Mutants of a minibinder against phenolic acid decarboxylase

Target, a eukaryotic phenolic acid decarboxylase: MSYQPLIGVDAAQVPQEEFDQELKNKHFQYTYDNGWKYEFHVPNDKRIVYSIHGGPMAGRHNFQTCYYQRVRKNLWQVNWLEETGTVVSLILDIENKRITTFMAFSQGHWEHPEQAHGDKREDLERWRELSRIGIATNRYLITEQASIDEIFEGRGDLPDISLDLPTL

Starting binder: GFDFAREFERAYEQANEEEREFLRRAMGRIQRQFERGMEQAEAPESREGLRRMHEETLEALLLHFMEIVEARRRQ

All structures and effects of sequence changes here are computed, not measured.

1. Is changing binder phenylalanine 22 to tyrosine, serine 46 to threonine, glycine 49 to threonine and methionine 53 to phenylalanine an upgrade or a downgrade? Result: A large predicted downgrade. No reliable complex emerges. Bulkier residues may disturb the fit of Ser46 against target Glu111 and Met53 against target Pro56, Trp110 and Pro113.

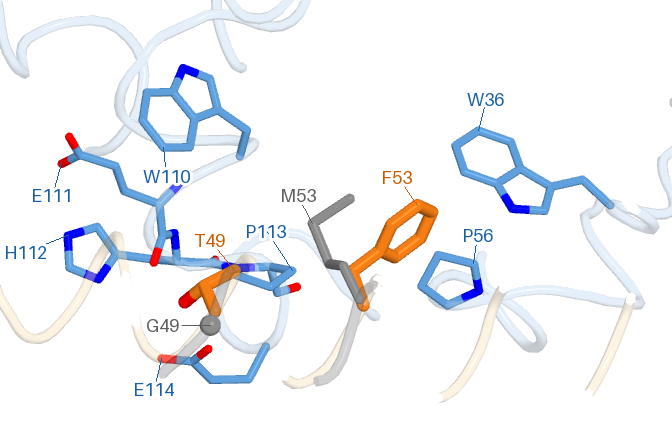
Methionine 53 to phenylalanine and glycine 49 to threonine, overlaid on the earlier pose near target Trp110 (old side chains gray, new orange, target blue). Here and below, any dashes link polar atoms that lie close in one sampled model; the text follows the consensus of the predictions, so the two can differ.

2. Do glutamine 33 to alanine and glutamate 45 to serine weaken or strengthen the grip? Result: They greatly weaken the predicted grip, leaving placement uncertain. Shortening may sacrifice Gln33's backbone hydrogen bond with target Tyr140 and Glu45's contact with target His112, outweighing any relief of repulsion from target Glu114.

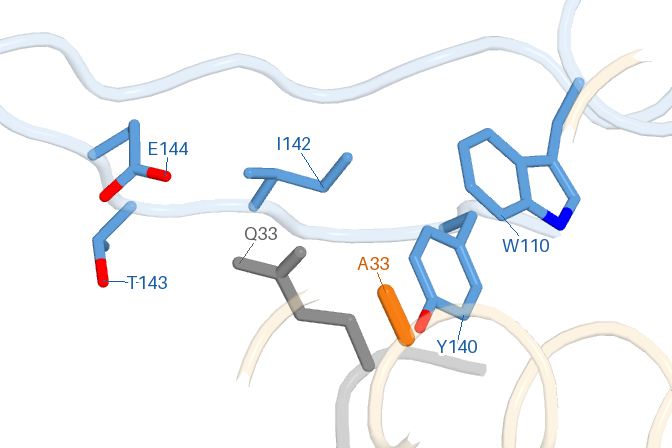
Glutamine 33 to alanine near target Tyr140 and Glu144.

3. Is the arginine 52 to proline mutant a tighter or looser binder? Result: Looser, as modelled, with no dependable pose. Proline cannot keep the salt bridge to target Glu114 and probably distorts the binder's third helix.

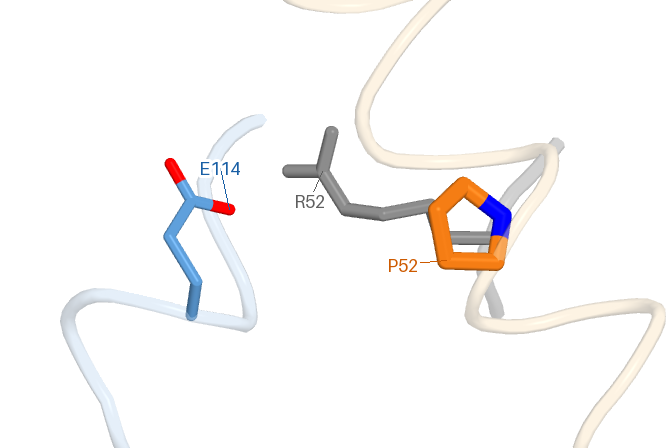
Arginine 52 to proline near target Glu114.

4. Would glycine 37 to valine and glutamate 56 to alanine compromise the hold? Result: Unlikely; the predicted hold tightens, making this the running best. Val37 rests against target Tyr140, which glycine only grazed. Ala56 keeps the contact with target Pro56 without placing a charge beside that nonpolar ring, and binder Ile30 now meets target Asn34. Either replacement could be responsible.

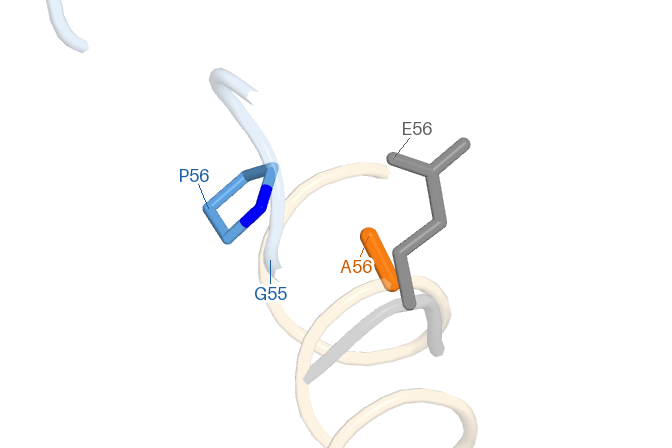
Glutamate 56 to alanine beside target Gly55 and Pro56.

5. Do glutamate 45 to serine, serine 46 to asparagine, alanine 60 to leucine and leucine 61 to valine compromise recognition? Result: Yes, predicted recognition suffers badly, and no convincing pose remains. The original residues touch target His112, Glu111, Gly35 and Asn34, respectively. Crowding Gly35 with leucine is one possible cause.

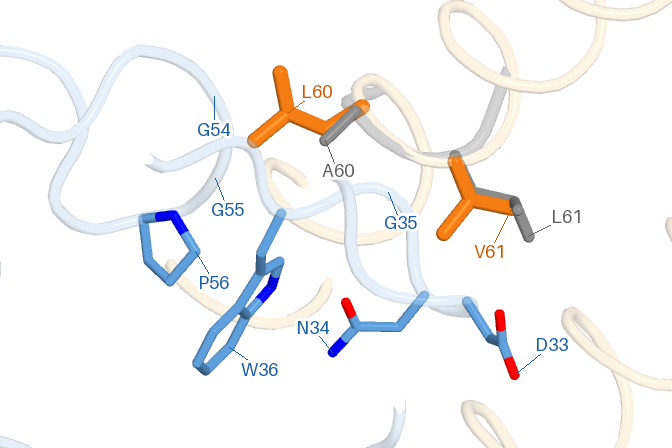
Alanine 60 to leucine and leucine 61 to valine, overlaid on the earlier pose near target Asn34 and Gly35.

6. Do phenylalanine 22 to histidine and methionine 53 to tyrosine upgrade or downgrade binding? Result: A steep predicted downgrade. His22 adds a hydrogen bond to target Asp33's backbone, and Tyr53 trades target Tyr140 for Trp36. However, binder Ser46, Leu50 and Thr57 lose contact with target Glu111, Tyr140 and Asn34, respectively, suggesting that a rigid ring at 53 displaces the helix.

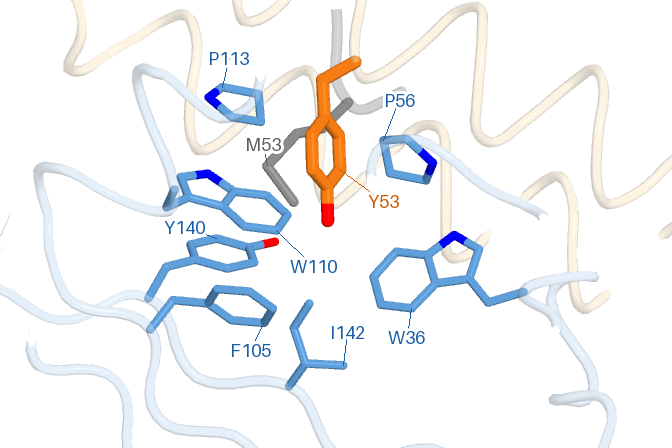
Methionine 53 to tyrosine among target Trp36, Pro56, Trp110 and Tyr140.

7. Does histidine 64 to arginine weaken or strengthen the grip? Result: It sharply weakens the predicted grip. His64 lies against the target's strand residues Thr31 and Gly35, whereas the mutant cannot be placed reliably. The contacts do not explain why.

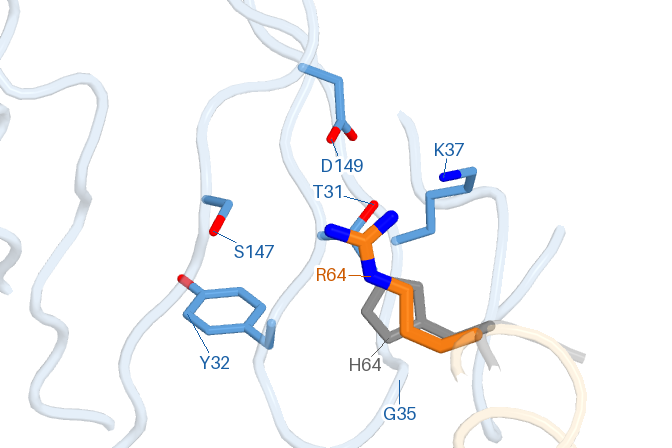
Histidine 64 to arginine near target Thr31, Lys37 and Asp149.

8. Relative to the running best, is leucine 61 to isoleucine tighter or looser? Result: Much looser in the prediction, with no trustworthy pose. Leu61 leans on Asn34 in a target loop. Isoleucine is the same size but branches nearer the backbone, so shape probably matters here.

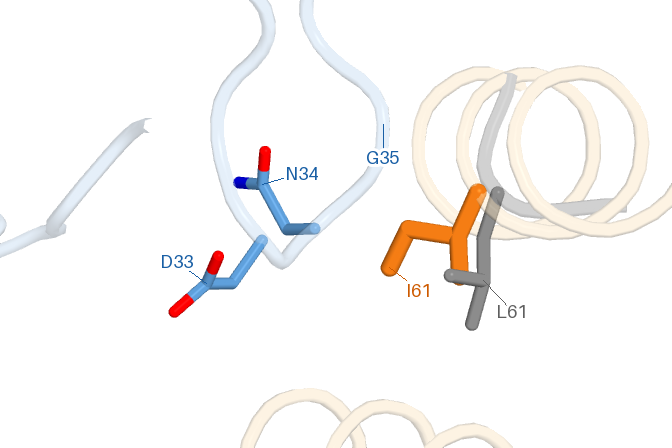
Leucine 61 to isoleucine, overlaid on the earlier pose near target Asn34.

9. Would serine 46 to threonine compromise the hold? Result: Yes, the predicted hold loosens. Thr46 keeps serine's contact with target Glu111 and adds a hydrogen bond, but binder Leu50 and Met53 both leave target Tyr140. The extra methyl group may nudge the helix out of place.

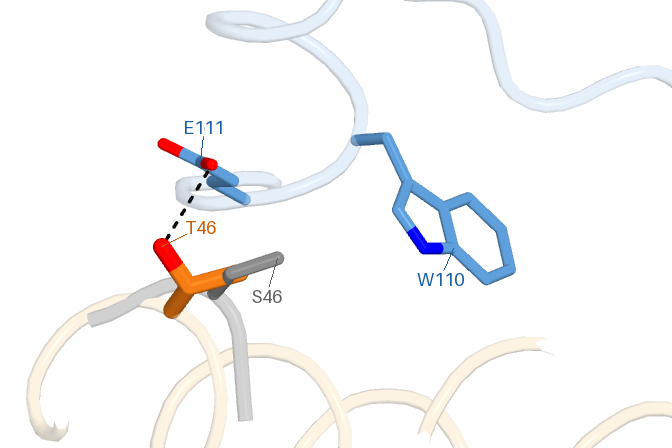
Serine 46 to threonine beside target Trp110 and Glu111.

10. Do isoleucine 30 to threonine and glutamine 33 to alanine compromise recognition? Result: Yes, severely, in the prediction, and docking becomes uncertain. These second-helix replacements may shrink Ile30's contact with target Asn34 and remove Gln33's slight touch on target Glu144.

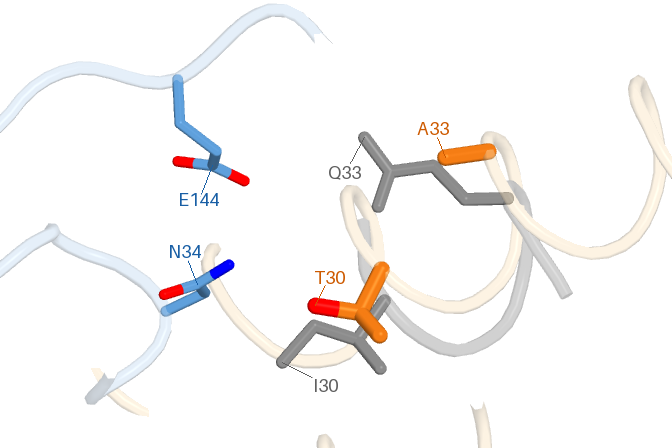
Glutamine 33 to alanine and isoleucine 30 to threonine near target Asn34 and Glu144.

11. Is pairing glutamine 33 to tyrosine with methionine 53 to leucine an upgrade or a downgrade? Result: A major predicted downgrade, without a settled pose. Gln33 only brushes the target, while Met53 nestles among target Pro56, Trp110, Pro113 and Tyr140. Leucine may lack methionine's reach and flexibility, though Tyr33 could also interfere.

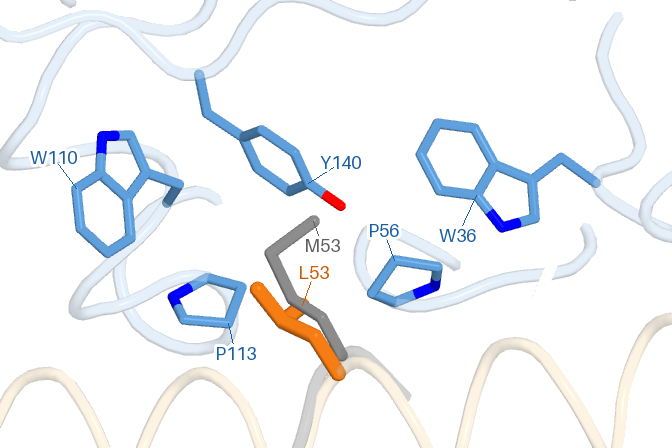
Methionine 53 to leucine, overlaid on the earlier pose near target Pro56, Trp110 and Tyr140.

12. Do leucine 50 to phenylalanine and alanine 60 to aspartate weaken or strengthen the grip? Result: The predicted grip is far weaker, and the arrangement unclear. Leu50 fits against target Trp110 and Tyr140, and Ala60 against target Gly35. Either a larger ring or a buried charge could spoil this fit.

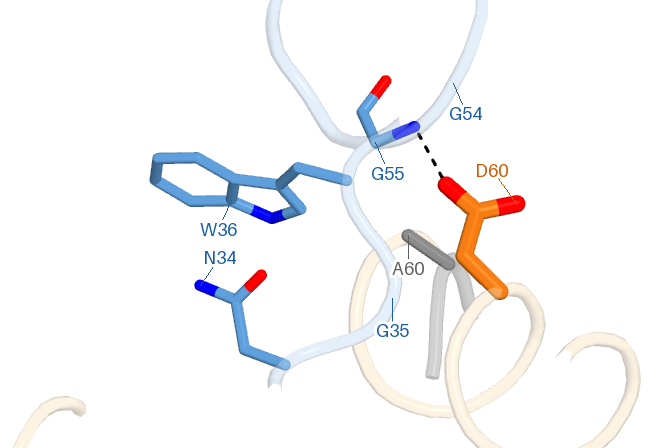
Alanine 60 to aspartate near target Gly35 and Trp36.

13. Is the phenylalanine 22 to glutamate mutant tighter or looser? Result: Neither; predicted affinity roughly matches the running best, which is retained. The ring's contact with target Asp33 disappears and Glu22 finds no steady partner, so that contact seems dispensable. This points toward Tyr53 as the problem in mutant 6.

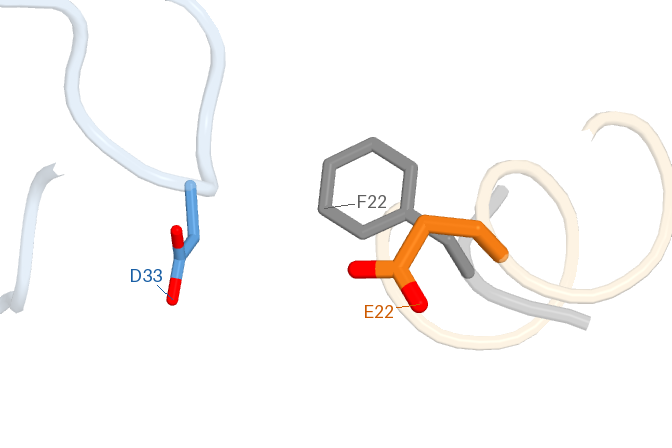
Phenylalanine 22 to glutamate near target Asp33.

14. Would alanine 26 to leucine, threonine 57 to asparagine, alanine 60 to serine and histidine 64 to asparagine compromise the hold? Result: Yes, the predicted hold loosens greatly, with no credible pose. All four positions face the target stretch from Thr31 to Trp36. Disturbing Thr57, which touches target Asn34 and hydrogen-bonds to Trp36, is one plausible cause.

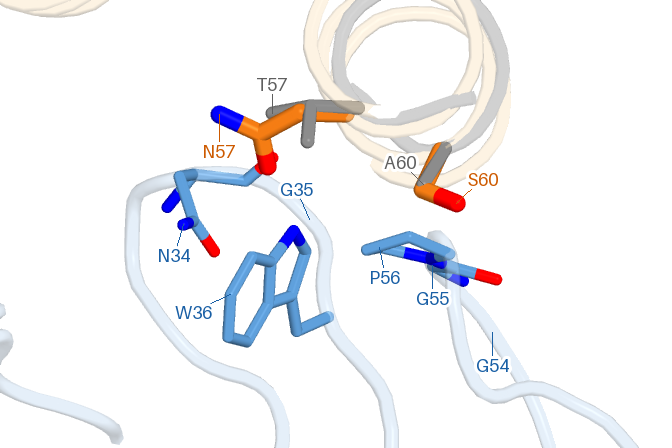
Threonine 57 to asparagine and alanine 60 to serine, overlaid on the earlier pose near target Asn34 and Trp36.

15. Does glycine 49 to alanine compromise recognition? Result: Yes, predicted recognition declines. Gly49 skims the target's helical Trp110, Glu111 and Pro113. Ala49 makes no lasting contact, and binder Leu50 loses target Tyr140, suggesting that even a methyl group hinders close approach.

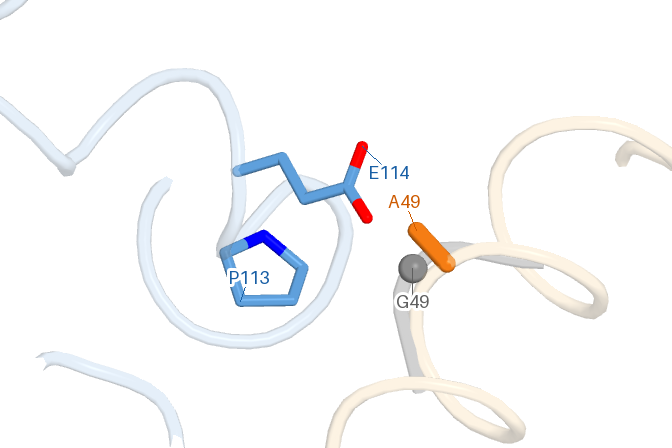
Glycine 49 to alanine near target Pro113 and Glu114, with the old binder overlaid on the new pose.

16. Are alanine 5 to proline, phenylalanine 22 to tyrosine, arginine 52 to tyrosine and histidine 64 to arginine together an upgrade or a downgrade? Result: A predicted upgrade, and all four enter the running best. Position 5 remains without target contact, while Tyr22 hydrogen-bonds to target Asp33's backbone. Tyr52 gives up the salt bridge to target Glu114 but lies against Pro56 and Pro113, hydrogen-bonding to Pro56's backbone and His117. Arg64 keeps target Thr31, loses Gly35 and forms a salt bridge with Asp149, despite the nearby positive Lys37. Since Arg64 alone fares badly, its value apparently depends on its companions.

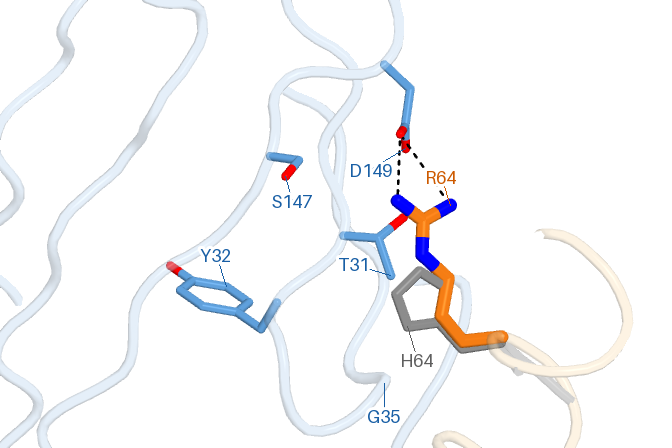
Histidine 64 to arginine near target Thr31 and Asp149.

17. Does valine 37 to glycine weaken or strengthen the grip? Result: It strengthens the predicted grip, and this becomes the running best. Valine's contact with target Tyr140 vanishes, but so does the unfavorable proximity of binder Arg64 to target Lys37, perhaps through a small shift. Ala56 may therefore explain the gain in mutant 4, although the background differs.

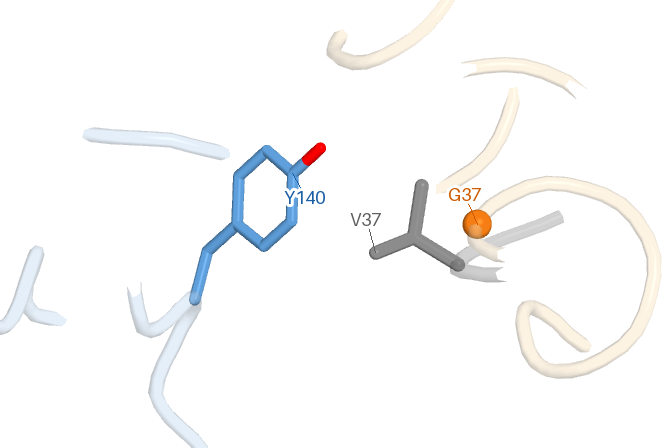
Valine 37 to glycine near target Tyr140.

18. Is the mutant with arginine 64 to glutamate and glutamate 67 to leucine tighter or looser? Result: Far looser, as computed, with no reliable pose. Arg64 pairs with target Asp149 and Glu67 with target Lys37. The replacements remove both charge matches, and Glu64 probably repels Asp149.

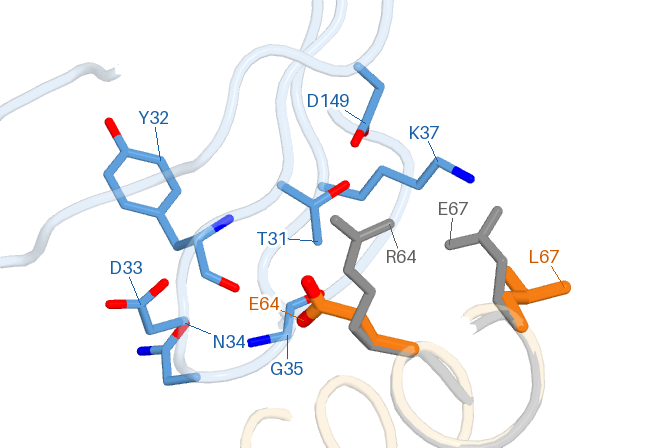
Arginine 64 to glutamate and glutamate 67 to leucine, overlaid on the earlier pose near target Lys37 and Asp149.

The best design overall is mutant 17, which carries Pro5, Tyr22, Tyr52, Ala56 and Arg64. It has a confidently modelled interface and is predicted to bind far better than the start.

Final binder: GFDFPREFERAYEQANEEEREYLRRAMGRIQRQFERGMEQAEAPESREGLRYMHEATLEALLLRFMEIVEARRRQ

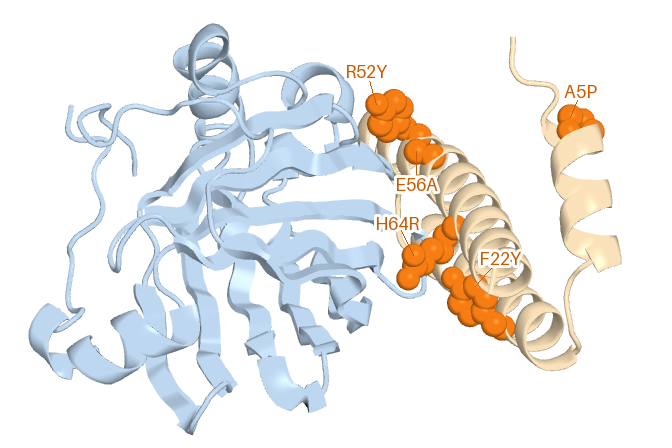
The final complex, with the target pale blue, the binder pale orange and side chains differing from the start as orange spheres.

The predictions favor a closely seated third helix. Its core is Leu50 and flexible Met53 against the target's aromatic residues, with Thr57 hydrogen-bonding to target Trp36 and Leu61 against target Asn34. Small residues suit binder positions 46, 49, 56 and 60, and tyrosine at 52 offers both a ring for the target's prolines and a hydroxyl for hydrogen bonds. In the final design, binder Arg29, Arg64 and Glu67 complement target Glu144, Asp149 and Lys37, respectively, while position 22 appears tolerant.

The predictions argue against added bulk at 46 or 49, isoleucine at 61, proline at 52 and valine at 37 in the final background. Rings at 50 or 53, larger residues at 60 and loss of the charge pairs at 64 and 67 also look risky, though these are tested only in combination.